Q: What chemical problem does this site pose?

A: The target, an MpsC domain-containing protein of a Na+-translocating membrane potential-generating system from Bacillales, presents mostly helical surface where leucines and a tyrosine lie among acidic and basic residues. A binder must cover the greasy parts without stranding charges. All structures here are predictions, and binding effects are judged from them, without measurement.

Q: The binder is an antibody Fv, with heavy (HC) and light (LC) chains each numbered sequentially.

Target: MEKSIQSELSSYIGRLFRDNFGKGPASVYVSIKADYVVIHLRDFLAPMERVLVSKHQNLMVEETRDLLMEELLPDIKATLRVRLDTEIDELYYDWSLSNRSGIILARINANELKEEDDYPEKDNVHEPFAE

Starting design: VH: QVQLVQSGAEVKKPGASVKVSCKASGYTFILLNFSWVRQAPGQGLEWMGVIYAGSSTEYAQKLQGRVTMTTDTSTSTAYMELRSLRSDDTAVYYCARYKVLGLDVWGQGTTVTVSS VL: DIQMTQSPSSLSASVGDRVTITCRASEDIMSFFSWYQQKPGKAPKLLIYAASILQTGVPSRFSGSGSGTDFTLTISSLQPEDFATYYCQQTYDLPTFGQGTKLEIK

Folding the sequences together gives this model.
Amino acid sequence: MEKSIQSELSSYIGRLFRDNFGKGPASVYVSIKADYVVIHLRDFLAPMERVLVSKHQNLMVEETRDLLMEELLPDIKATLRVRLDTEIDELYYDWSLSNRSGIILARINANELKEEDDYPEKDNVHEPFAE
Amino acid sequence: QVQLVQSGAEVKKPGASVKVSCKASGYTFILLNFSWVRQAPGQGLEWMGVIYAGSSTEYAQKLQGRVTMTTDTSTSTAYMELRSLRSDDTAVYYCARYKVLGLDVWGQGTTVTVSS
Amino acid sequence: DIQMTQSPSSLSASVGDRVTITCRASEDIMSFFSWYQQKPGKAPKLLIYAASILQTGVPSRFSGSGSGTDFTLTISSLQPEDFATYYCQQTYDLPTFGQGTKLEIK
């Protein structure tokens, strides 16, 4: 049985994090629906980061993770593009240290770039609430 | 860009130890993971181990107990020490940056000769 | 340990030829796989990681494919600078290299 694309991406992200941050997340869940890929990470903090969180230094941990994540984004984006055979329109990530979780969210262009009649509002789709 | 410069050639006797250095330059040392790979004369590549940022290590099973990998962030230098040398440890030793599940930047290599 | 077996061990080809080198893993390694090029007296150079992703600066005539146990490196139109030894590597578990494929001028 061929492994699912979600399983393969989960393994890739887990190994990428372990190899570049010294500790991988305990779990990685990948969901692919419509125009989105959601990658949910749990329990990814290294021992030193856990100490900093216990000392209420959450912002320092988040800023450090952001800096390091920016170095990995090109490779994550390339992997998603190749494995999903689509362009990645937007890529986001964030951390919730109180929930011991992180998220990587990719918006993909399922229609490919060749189609001329792209939707303006995608257009029919509710955008996030204007702030 | 990132460059890795290794220490010079060494000649050792069986039973001795060797410590090869690998200095990184070109930008900050902050997230470098280093693998060491060796190549005996006329042979293929053999992975030896890796030291991750944060100092955890993984070593090839064959070398477990004989090898130690360390880093010194103040000098941007990675080290590999191989102990209890044998003639079949004669090889070129490479350091390489470990990123994206691959070795994307390599040092020039250090020849270690263990005379029998 | 996971064994990586390359085919062929050596190969002669002319400039302009299409060249294919294969590598087989002893167990399923998904796409945790890379290709390297090495010229005599020089360090290896990463060509492809994650089975099919081209490293920055590598010419587009190189491509990689495969997943699971069977992997292929293709050079679409061989150039003089491509004569070298090619190594595969798995990174699924403790990394191991294939034995190498020497590509020579015919």

What does the mutant HC Y52L with LC M30F do?

A: It is predicted to improve binding and becomes the running best. HC L52, in CDR-H2, still touches target D19 but gives up the tyrosine's hydrogen bond. LC F30, in CDR-L1, adds target S7 to the methionine's contacts with K3 and E8, perhaps because a flat ring covers more surface. HC F29 and I30 also reach target E71 and L67, respectively. Neither change can be credited alone.

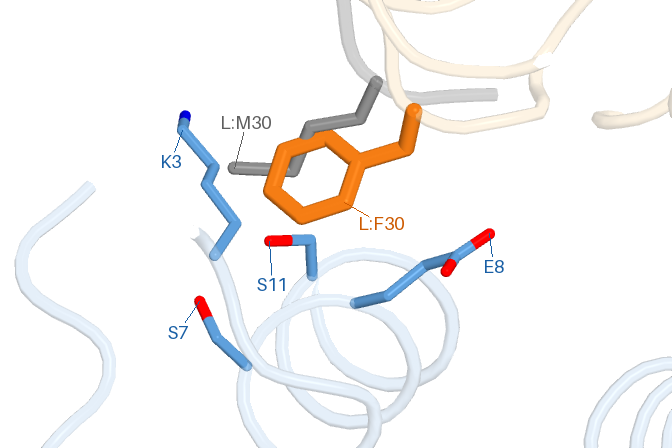
LC M30F beside target K3, S7, E8 and S11, with the old side chain gray, the new one orange and the target blue. Each close-up shows one of several predicted models, with close polar atoms joined by dashes; the text counts only contacts that most of the models share.

Q: What about HC Y98W with LC F32M?

A: This pair underperforms badly in silico, yielding no reliable complex. In the running best, HC Y98 in CDR-H3 hydrogen-bonds to target R15 and D19, while LC F32 lies against target S11 and Y12. Added bulk at the first or a lost ring at the second could be responsible.

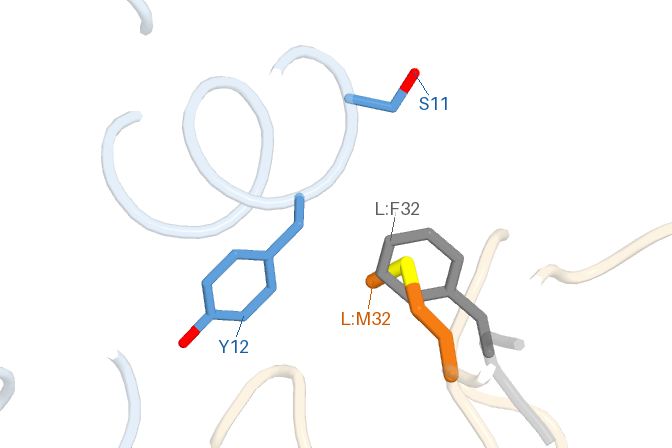
LC F32M with target S11 and Y12.

Q: And LC S31D/Y92F?

A: It is a poorer predicted binder. LC S31 hydrogen-bonds to target E8 and R83. Aspartate makes a salt bridge with R83 but sits near the like-charged E8, and repulsion may outweigh the gain. LC F92, in CDR-L3, keeps the backbone hydrogen bond to target R15, though LC F32 loses target Y12.

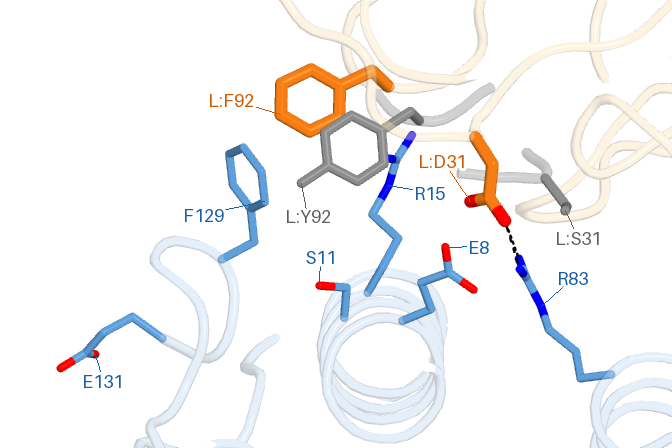
LC S31D/Y92F near target E8, S11, R15 and R83.

Q: How does HC L31S with LC F30L/T91S fare?

A: It is predicted to impair binding severely, and its placement is too uncertain to read. HC L31, in CDR-H1, normally nestles against target N20, L68 and L72, a largely greasy patch that serine seems ill suited to fill. The LC F30 ring also goes, as does the methyl of LC T91, whose backbone bonds to target R15.

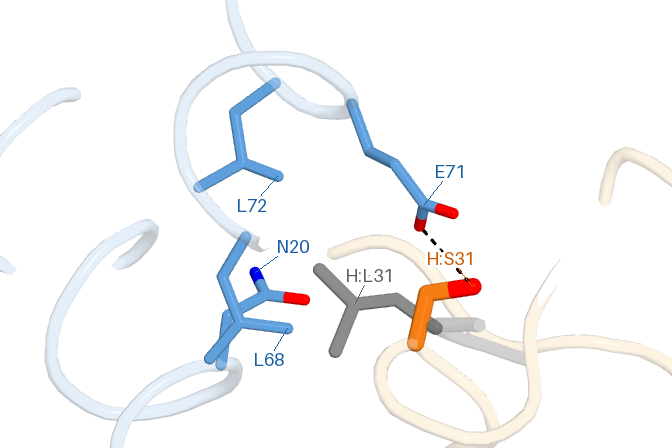
HC L31S with target N20, L68, E71 and L72.

Q: What happens with HC L31Y/Y98Q/V100P?

A: The mutant is a far poorer predicted binder, without a trustworthy pose. Tyrosine may crowd the patch under HC L31, and glutamine replaces the ring beside target D19. Proline could distort CDR-H3 where HC V100 meets target Y12, R15 and L16. These possibilities cannot be separated.

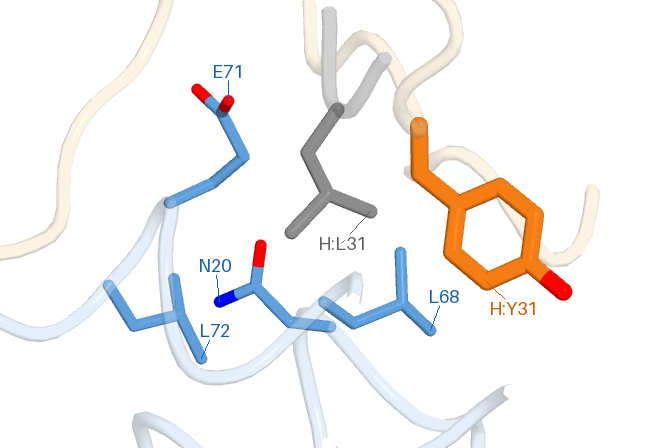
HC L31Y with target N20, L68, E71 and L72.

Q: What does LC D28W do?

A: It outperforms the running best in silico and is carried forward. This CDR-L1 aspartate forms a salt bridge with target K3; tryptophan keeps the contact without the charge, and LC S31 loses a hydrogen bond to target E8. Since the change stands alone, a broad ring against the lysine's hydrocarbon stem plausibly offers more than the ion pair.

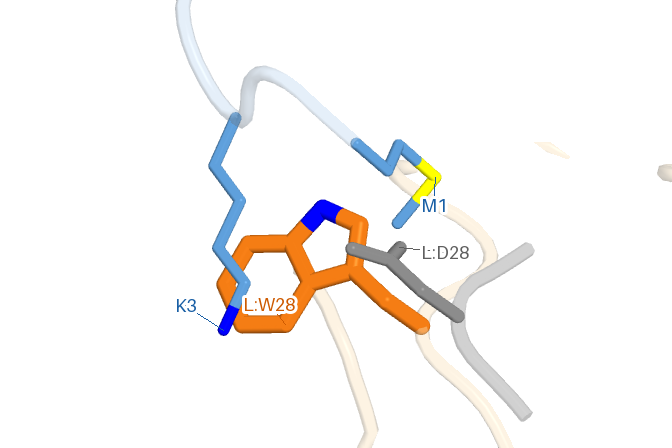
LC D28W beside target M1 and K3.

Q: And HC Y98S/L101F with LC F30Y?

A: Together they are predicted to impair binding sharply, and no dependable arrangement emerges. The mutant removes the HC Y98 ring, enlarges HC L101 against target Y12, and adds a hydroxyl where LC F30 meets target M1, K3, S7 and E8. Which matters most is unresolved.

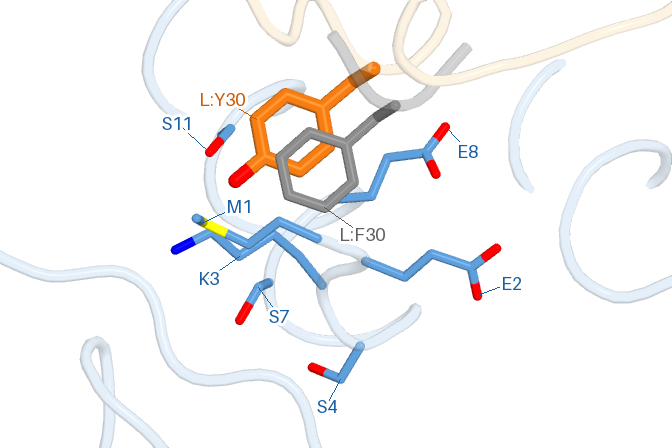
LC F30Y near target M1, K3, S7 and E8.

Q: What about HC Y98H with LC F30M?

A: This mutant underperforms in silico. Histidine only grazes target D19, without the tyrosine's hydrogen bonds to R15 and D19. Methionine trades the ring's contacts at the target's N-terminus for S11, and LC S31 loses its backbone bond to target E8. Either change may contribute.

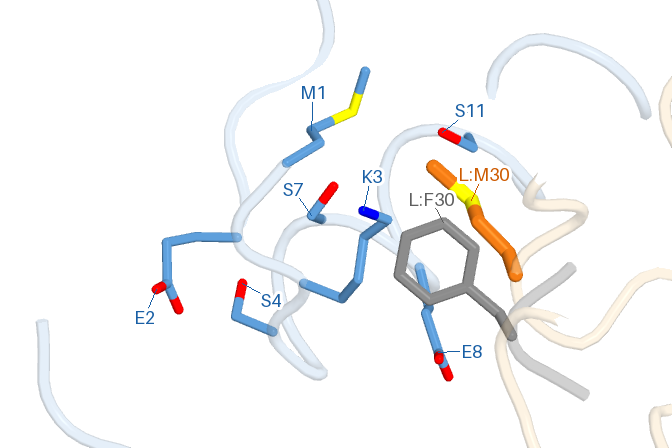
LC F30M near target M1, K3, S7, E8 and S11.

Q: How does HC I30N with LC S31A compare?

A: It is a much poorer predicted binder. HC I30 rests against target L67, L68 and E71, with a backbone hydrogen bond to E71. Asparagine holds none of these, and its CDR-H1 neighbours lose contacts too, suggesting that the loop needs a nonpolar anchor. However, LC A31 also forfeits hydrogen bonds to target E8 and R83, merely touching R83.

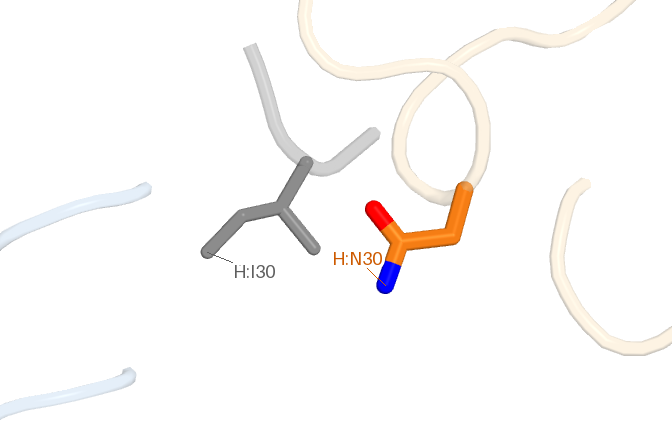
HC I30N, with the old binder laid onto the new pose.

Q: What does HC L52F do alone?

A: It is predicted to impair binding greatly. Phenylalanine touches target D19 as leucine does, but HC F29 and I30 lose their hold on target E71 and L67, despite a new hydrogen bond from HC Y27 to E71. Those same contacts appeared when leucine replaced tyrosine, so a ring here may disturb the seating of CDR-H1.

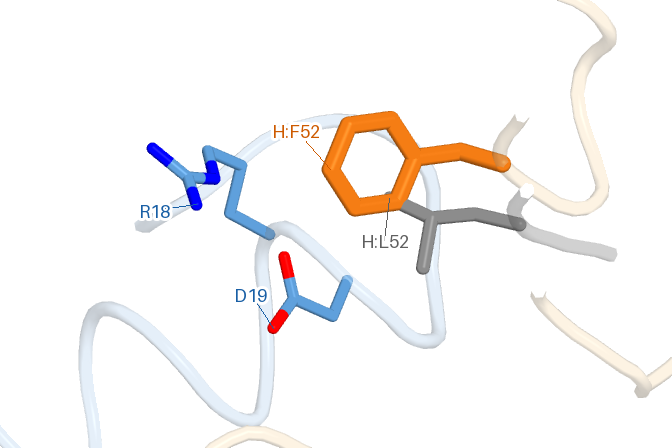
HC L52F beside target R18 and D19.

Q: And HC L31I with LC Y49W?

A: The pair is a better predicted binder and becomes the running best. HC I31 retains the leucine's contacts and adds side-on contact with target E71. LC Y49, in the framework, has no consistent partner, whereas tryptophan reaches target A78, as LC I53 now does. LC S31 regains its bond to target E8. Closer nonpolar fit at either site could explain the gain.

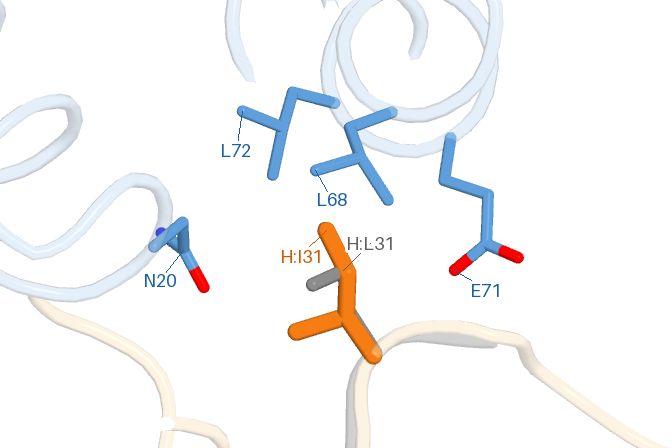
HC L31I with target N20, L68, E71 and L72.

Q: What about HC L101V with LC D93L?

A: It underperforms by a wide margin in silico. HC V101 loses target Y12 and just brushes T79, so it may be too short. LC D93 has no stable contact, and leucine there offers only a faint touch on target R15. LC I53 also leaves target A78.

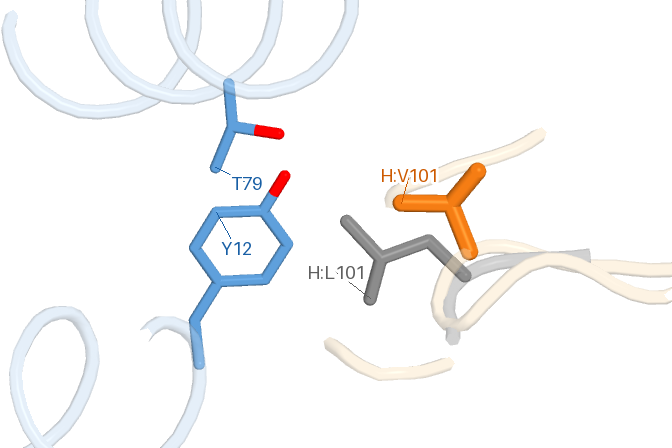
HC L101V with target Y12 and T79.

Q: How does LC F30L/T91S fare?

A: It is a far poorer predicted binder, and the pose moves. LC L30 abandons target M1, K3, S7 and E8, scarcely reaching S11, while LC W28 loses target M1. LC S91 preserves the backbone bond to target R15. That points toward the missing ring, although the serine may contribute.

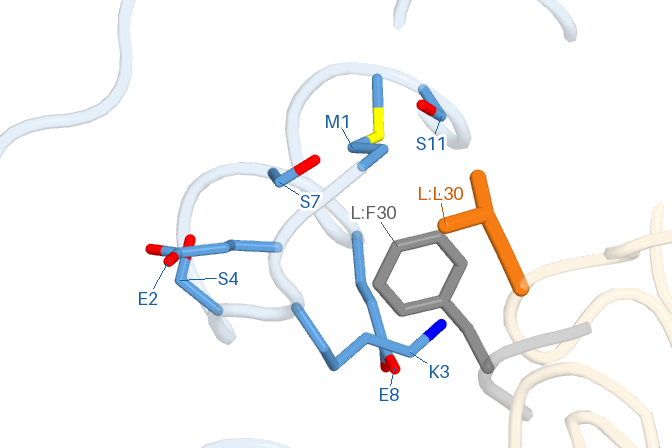
LC F30L near target M1, K3, S7, E8 and S11.

Q: What does HC Y98H with LC F30M do on the present running best?

A: Here it is predicted to impair binding heavily. Histidine again hardly meets target D19, and methionine touches target E8 and S11 while losing M1, K3 and S7. LC W28 loses target M1, and HC I31 loses target L72 and its side-on contact with E71, suggesting loosening in both chains.

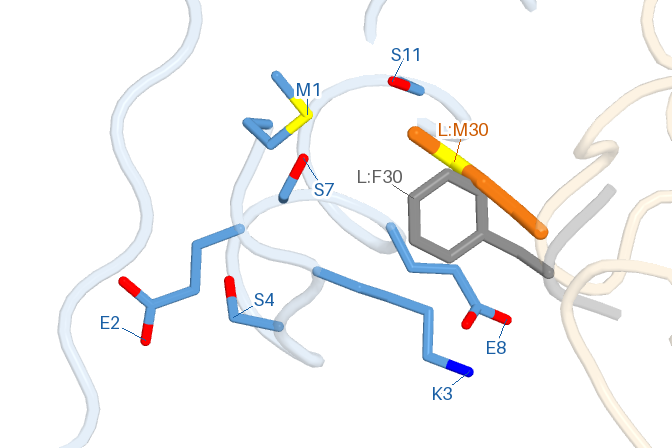
LC F30M near target M1, K3, S7, E8 and S11.

Q: And HC S55G/S56I/Y98S?

A: It outperforms the running best in silico and is kept. Neither CDR-H2 serine has a lasting contact, nor does HC G55, but HC I56 settles against target G22, whose lack of a side chain probably leaves room. LC W49 gains target D75. HC S98 surrenders the tyrosine's hydrogen bonds to target R15 and D19, so those are dispensable in this setting, though the serine itself need not help.

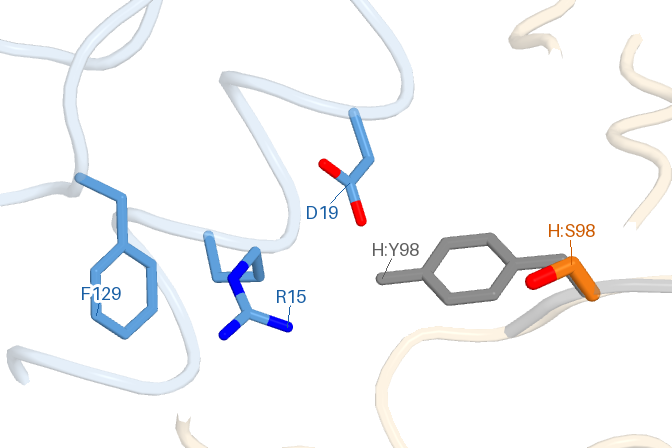
HC Y98S with target R15 and D19.

Q: Which design is best overall?

A: That last mutant, a far better predicted binder than the start. It carries HC L31I/Y52L/S55G/S56I/Y98S and LC D28W/M30F/Y49W.

Final design: VH: QVQLVQSGAEVKKPGASVKVSCKASGYTFIILNFSWVRQAPGQGLEWMGVILAGGITEYAQKLQGRVTMTTDTSTSTAYMELRSLRSDDTAVYYCARSKVLGLDVWGQGTTVTVSS VL: DIQMTQSPSSLSASVGDRVTITCRASEWIFSFFSWYQQKPGKAPKLLIWAASILQTGVPSRFSGSGSGTDFTLTISSLQPEDFATYYCQQTYDLPTFGQGTKLEIK

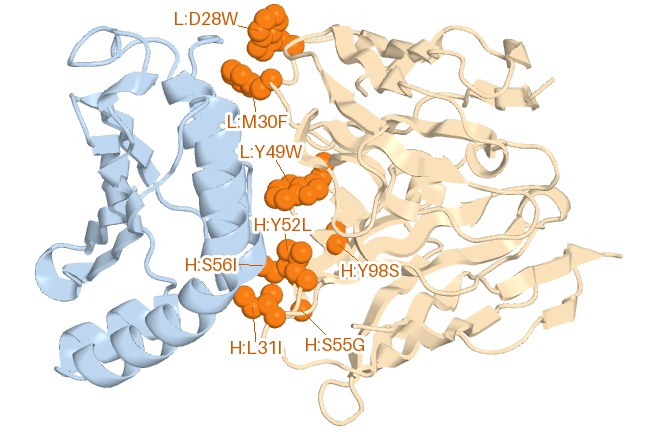
The whole final complex, with the target pale blue, the binder pale orange and side chains that differ from the start as orange spheres.

Q: What does this target want from a binder?

A: The predictions favor branched nonpolar side chains at HC 30 and 31 over the target's L67, L68 and L72 patch, and HC V100 and L101 against target Y12. They favor aromatic rings at LC 28 and 30 by the target's N-terminus, LC 32 by target Y12, and LC 49 by target A78. HC L52 meets target D19, and HC I56 covers target G22.

Polar support comes from LC S31 bonding to target E8, the LC 91 and 92 backbones bonding to target R15, and salt bridges from HC E58 to target R18 and HC K99 to target D75.

The clearest thing to avoid is phenylalanine at HC 52. With less certainty, because these changes come in combinations, the predictions also disfavor an acid at LC 31, small polar residues at HC 30 or 31, a shorter side chain at HC 101, and replacing LC F30.